Client: A phenylalanine sits on a helix at this site on aminodeoxychorismate/anthranilate synthase component II, from Bdellovibrionota. I want to understand how a minibinder should fit there.

The target sequence, possibly a single domain, is: MKKATFIDFEDSFSFNVVQELTEVGFDVTVINWKDFETLPESGLLVLGPGPGHPDDYQQLFPLIKTWLEKKAPFFGVCLGHQIFWRLQGEEVLRSKEPLHGQKVRLDLTPDWREWLGIHKEVFVQRYNSLAVMGQASLRNPYLTNFIQNDEILITRGPHLLTYQFHPESIGTSYRTEFMRPVYRDLV

The starting 86-residue binder is: NDIEKLFELLEELKERLPGVDDDMLEDFLRQVMTMVRLGIKDKEERLKYMKNFIERHFEVGEEDEEFVEEFIHEFYEVIKKIEEER

Consultant: That residue is target Phe15, and the binder meets the site mainly through its second and third helices. All structures and binding effects here are inferred by computation, not observed.

Client: Do Arg30Asn and Ile40Val together reduce the binder's hold?

Consultant: No, the predicted hold is about the same. On helix 2, Arg30 forms a salt bridge with target Glu20 and hydrogen-bonds to the Glu168 backbone, but lies near positive Arg175. Asn30 only grazes the target, so lost attraction may offset relieved repulsion. In the loop, valine keeps isoleucine's contact with target Phe15. The start remains the running best.

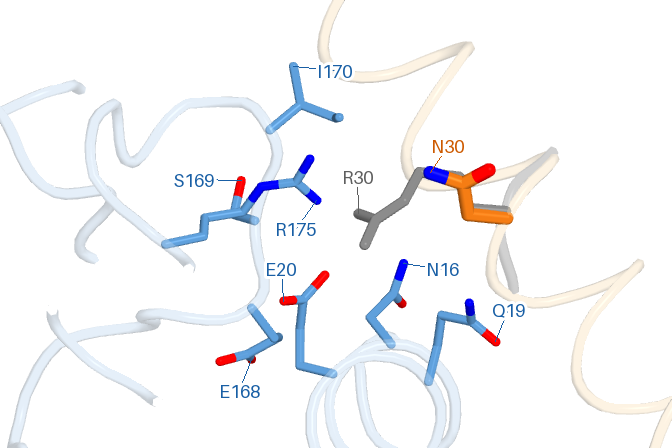
Arg30Asn near target Glu20, Glu168 and Arg175, with the old side chain gray, the new one orange and target residues blue. Throughout, dashed lines are the polar contacts of just the one model drawn; the text goes by what most predictions agree on, which may be fewer bonds.

Client: Does binding rise after Met35Ala with Arg37Ile?

Consultant: No, predicted binding falls sharply, and no reliable bound arrangement emerges. On helix 2, Met35 rests against target Phe15, while Arg37 only brushes Gln19. Losing methionine's nonpolar bulk is a plausible cause, but the mutations are not separated.

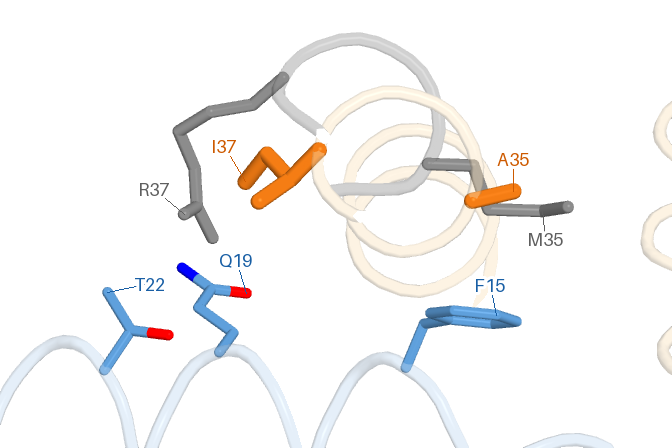
Met35Ala and Arg37Ile laid onto the earlier pose, beside target Phe15, Gln19 and Thr22.

Client: Is the Glu26Ser, Tyr49Arg mutant an improvement or a regression?

Consultant: Neither; it is predicted to perform on par. On helix 2, serine touches target Ile170 as glutamate does. On helix 3, arginine trades tyrosine's hydrogen bond to target Asp8 for a salt bridge and still lies against Glu10 and Phe15.

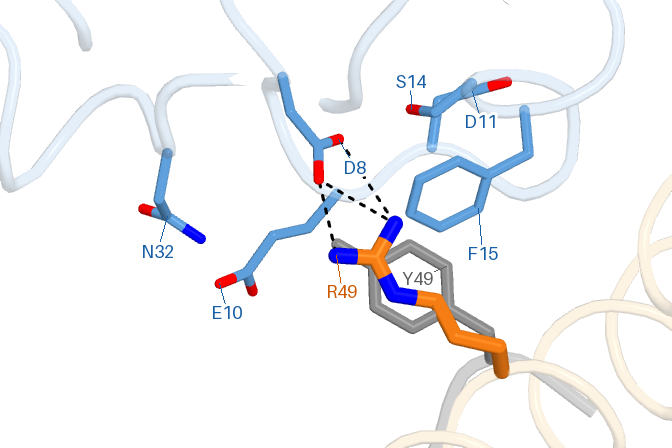
Tyr49Arg beside target Asp8, Glu10 and Phe15.

Client: Would the binder bind better or worse after Met35Ile?

Consultant: Worse, by prediction. Isoleucine still reaches target Phe15, but binder Gln31 loses contact with that ring. A branched side chain may fit less comfortably than flexible methionine.

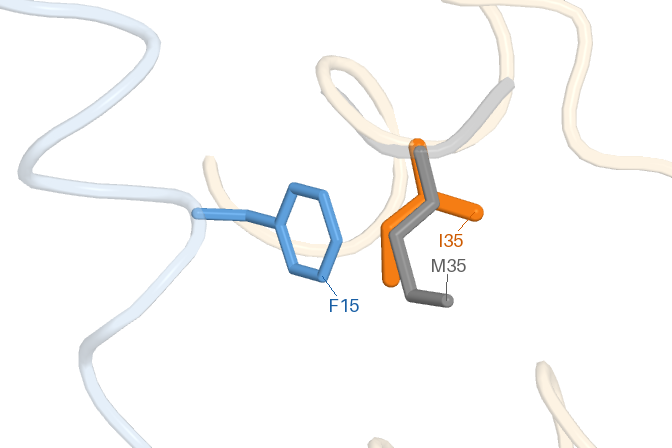
Met35Ile beside target Phe15.

Client: Does Arg56Lys loosen the hold?

Consultant: No, the modelled hold is essentially unaffected. This helix 3 position keeps its positive charge and its salt bridge to target Asp11.

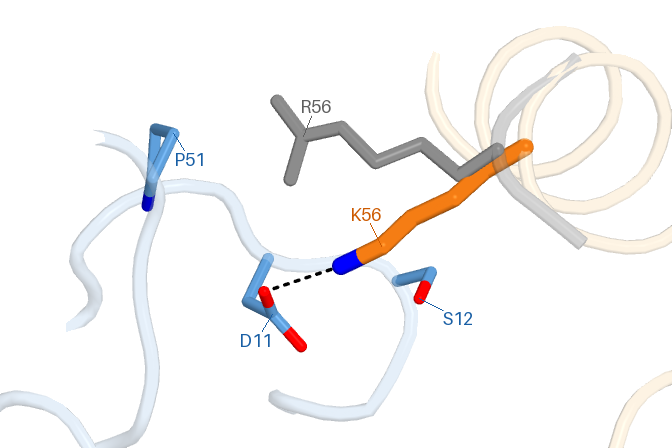
Arg56Lys near target Asp11, Ser12 and Pro51.

Client: Tell me whether binding rises after Gln31Lys.

Consultant: No, it is predicted to fall steeply. Gln31, on helix 2, lies against target Phe15, whereas the mutant cannot be placed with confidence. Burying a charge beside that ring may be costly.

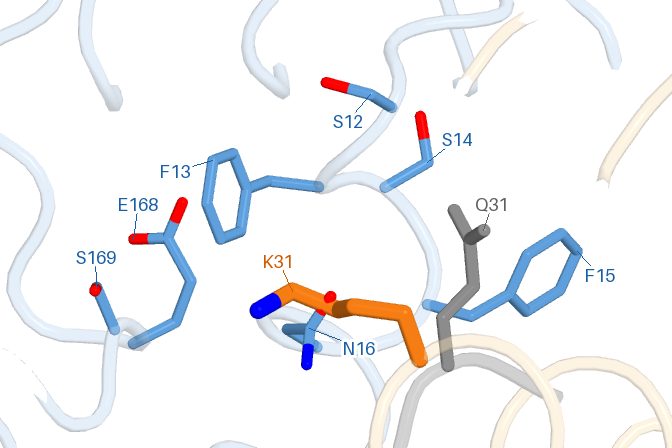
Gln31Lys laid onto the earlier pose, near target Phe13, Phe15 and Asn16.

Client: Is Leu38Ser an improvement or a regression over the running best?

Consultant: A large predicted regression. Leu38, on helix 2, covers part of target Phe15, and with serine there is no convincing complex. A small polar group probably cannot replace that hydrophobic cover.

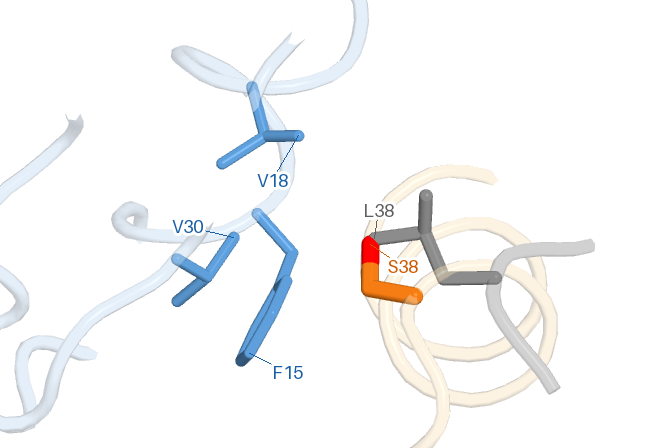
Leu38Ser near target Phe15, Val18 and Val30.

Client: Would binding be better or worse after Met24Glu?

Consultant: Neither; it is expected to be similar. Methionine on helix 2 leans on target Tyr127, while glutamate hydrogen-bonds to it. Tyrosine offers both a ring and a hydroxyl, which may make this an even trade.

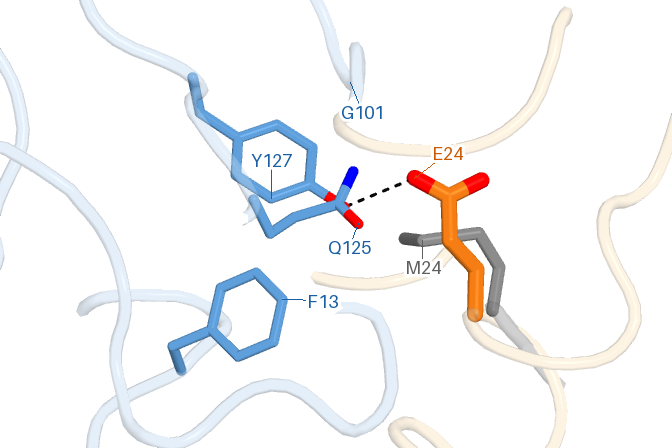
Met24Glu near target Phe13, Gln125 and Tyr127.

Client: Does Ile40Asp reduce the hold?

Consultant: Yes, the predicted hold is reduced. The loop loses its contact with target Phe15, and aspartate finds no stable partner. New hydrogen bonds appear elsewhere, but target Glu10 loses its salbridge partner, binder Lys48, and now sits near the binder's like-charged Glu45. Since valine is tolerated, position 40 seems to need nonpolar character.

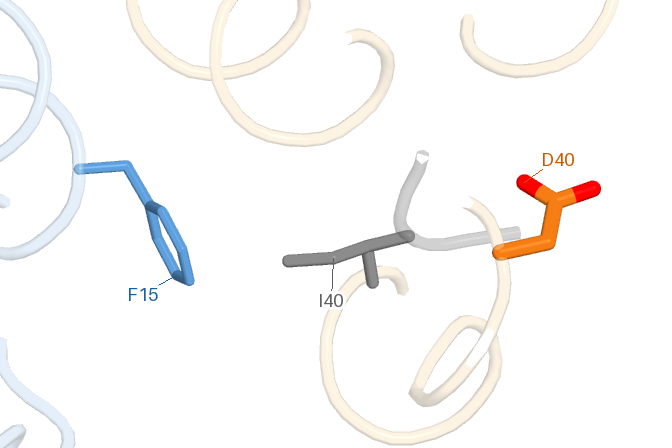
Ile40Asp beside target Phe15.

Client: Does binding rise with Phe53Tyr?

Consultant: No, computed binding drops sharply. Phe53, on helix 3, nestles against target Ser12 and Phe13, but the mutant has no dependable placement. The added hydroxyl may lack room or a bonding partner.

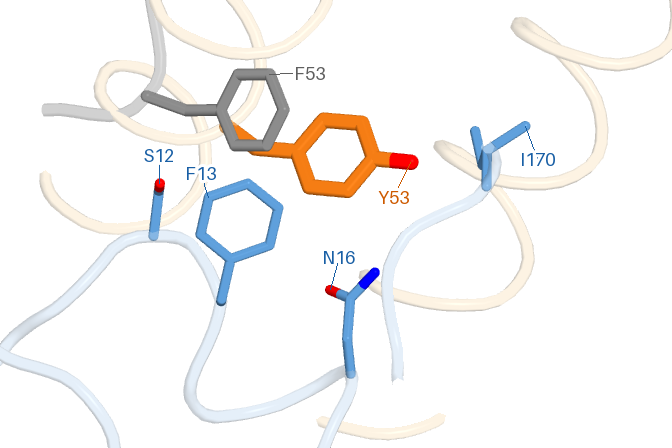
Phe53Tyr near target Ser12, Phe13, Asn16 and Ile170.

Client: Is Met24Arg a step forward or back?

Consultant: Neither; the prediction puts it level. Packing against target Tyr127 gives way to hydrogen bonds with Tyr127 and Ser169. This position apparently accepts either charge.

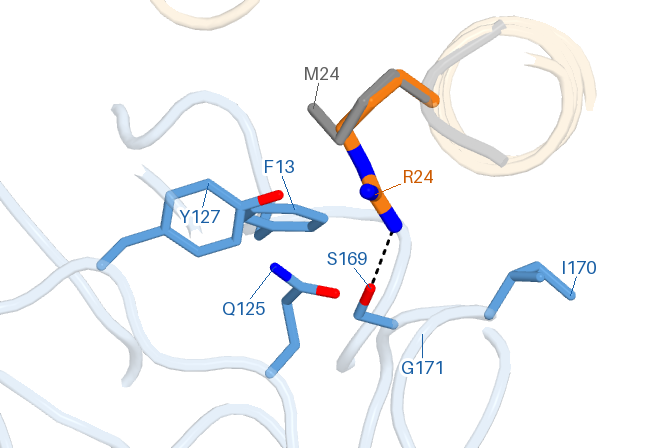
Met24Arg near target Tyr127 and Ser169.

Client: Would it bind better or worse after Phe53Gln?

Consultant: Far worse, by prediction. The ring that meets target Ser12 and Phe13 is gone, and no trustworthy complex emerges. Together with tyrosine, this suggests that the spot favors a wholly nonpolar side chain. The start is still the running best.

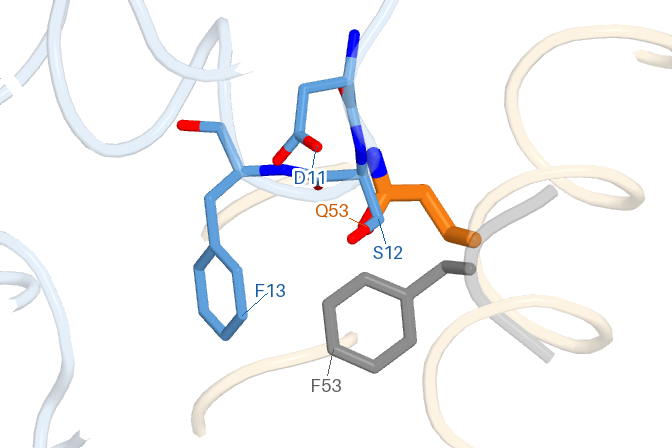
Phe53Gln laid onto the earlier pose, beside target Asp11, Ser12 and Phe13.

Client: Do Asp27Glu and Arg30Trp together weaken the hold?

Consultant: No, the predicted hold becomes firmer, and both join the running best. On helix 2, Glu27 keeps aspartate's packing and its hydrogen bonds to target Ser169 and the Ile170 backbone, though a backbone bond to Asn16 goes. Trp30 gives up arginine's polar contacts, removes the like charge near target Arg175 and settles against Ile170.

Elsewhere, binder Thr34 gains a hydrogen bond to target Asn16, while binder Asp23 and Gln31 lose contacts. Covering hydrophobic Ile170 with a broad ring may help, but neither mutation can be credited alone.

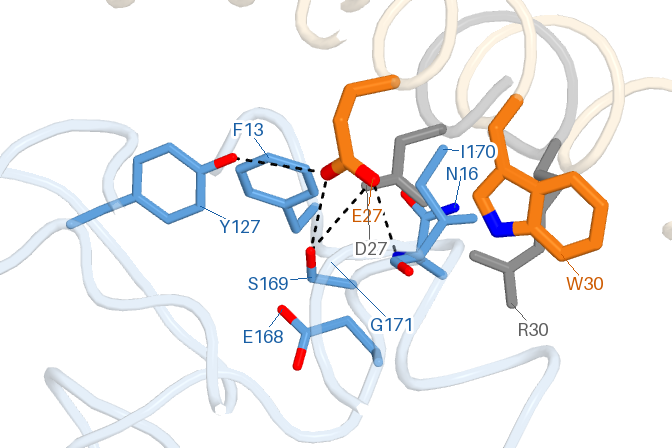
Asp27Glu and Arg30Trp near target Phe13, Asn16, Ser169 and Ile170.

Client: On that background, does binding rise after Arg56Gln?

Consultant: Yes, it is predicted to rise, so the mutation is kept. Here Arg56 pairs with target Asp11, bonds to the Glu10 backbone and touches Pro51. Glutamine instead hydrogen-bonds to both the backbone and side chain of target Ser12. Since lysine changes little, a neutral amide fitted to Ser12 may be worth more than the salt bridge.

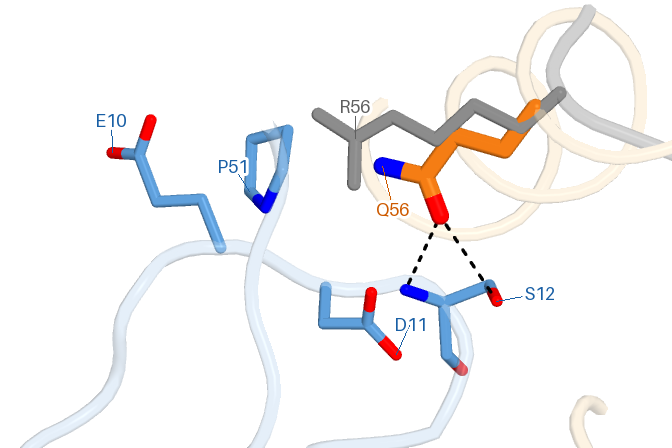
Arg56Gln near target Glu10, Asp11, Ser12 and Pro51.

Client: Is Asn52Ile an improvement or a regression over the running best?

Consultant: A predicted improvement, and it is carried forward. On helix 3, asparagine's hydrogen bond to the target Glu10 backbone gives way to packing along Glu10, Asp11 and Ser12. Even a polar loop has carbon surface, and covering it may outweigh a bond that water can replace.

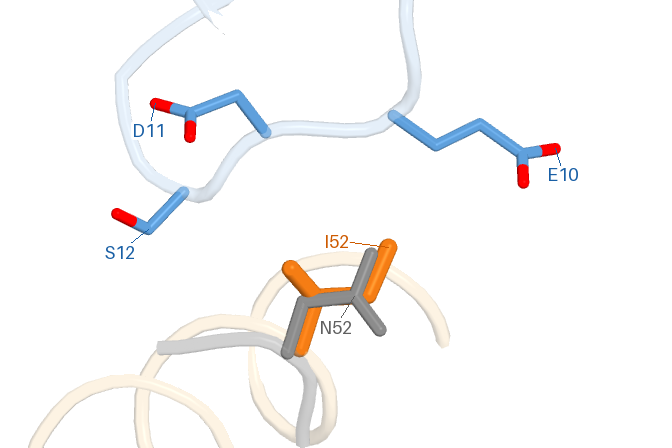
Asn52Ile beside target Glu10, Asp11 and Ser12.

Client: Would the binder bind better or worse after Leu38Glu?

Consultant: Much worse, according to the prediction, so leucine stays. It contacts target Phe15, Val18 and Gln19, whereas glutamate retains only Gln19. Binder Thr34 gains a hydrogen bond to that glutamine, apparently without compensating. As with serine, lost hydrophobic cover is the likely cost.

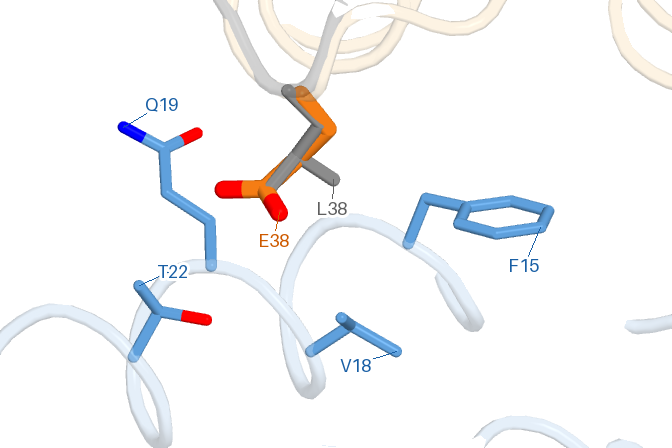
Leu38Glu near target Phe15, Val18 and Gln19.

Client: Which design comes out best overall?

Consultant: The one carrying Asp27Glu, Arg30Trp, Asn52Ile and Arg56Gln. It is predicted to bind far better than the start, with a confidently modelled interface.

Its sequence is: NDIEKLFELLEELKERLPGVDDDMLEEFLWQVMTMVRLGIKDKEERLKYMKIFIEQHFEVGEEDEEFVEEFIHEFYEVIKKIEEER

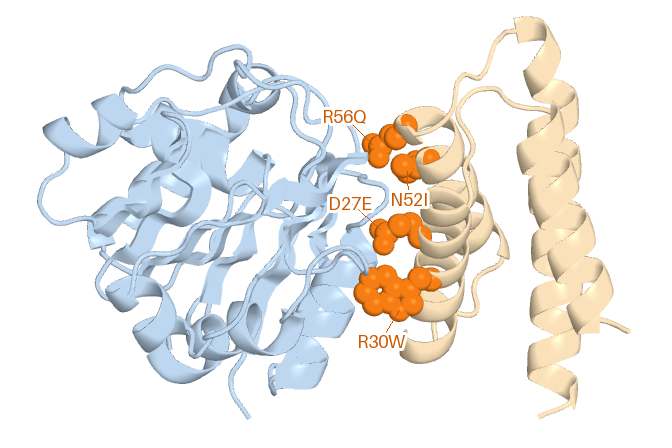
The final complex, with the target pale blue, the binder pale orange and side chains that differ from the start as orange spheres.

Client: What does this target want from a binder?

Consultant: The predictions favor nonpolar cover for target Phe15 from binder Met35, Leu38 and Ile40, plus binder Phe53 against target Ser12 and Phe13. Around target Ser169 and Ile170, they favor hydrogen-bonding Glu27 together with aromatic Trp30. Along the target's Glu10 to Ser12 loop, they prefer hydrophobic Ile52 and the neutral amide of Gln56.

Binder positions 24, 26 and 49 appear more forgiving. The predictions argue against lysine at 31, small or branched replacements at 35, polar groups at 38 or 53, and aspartate at 40.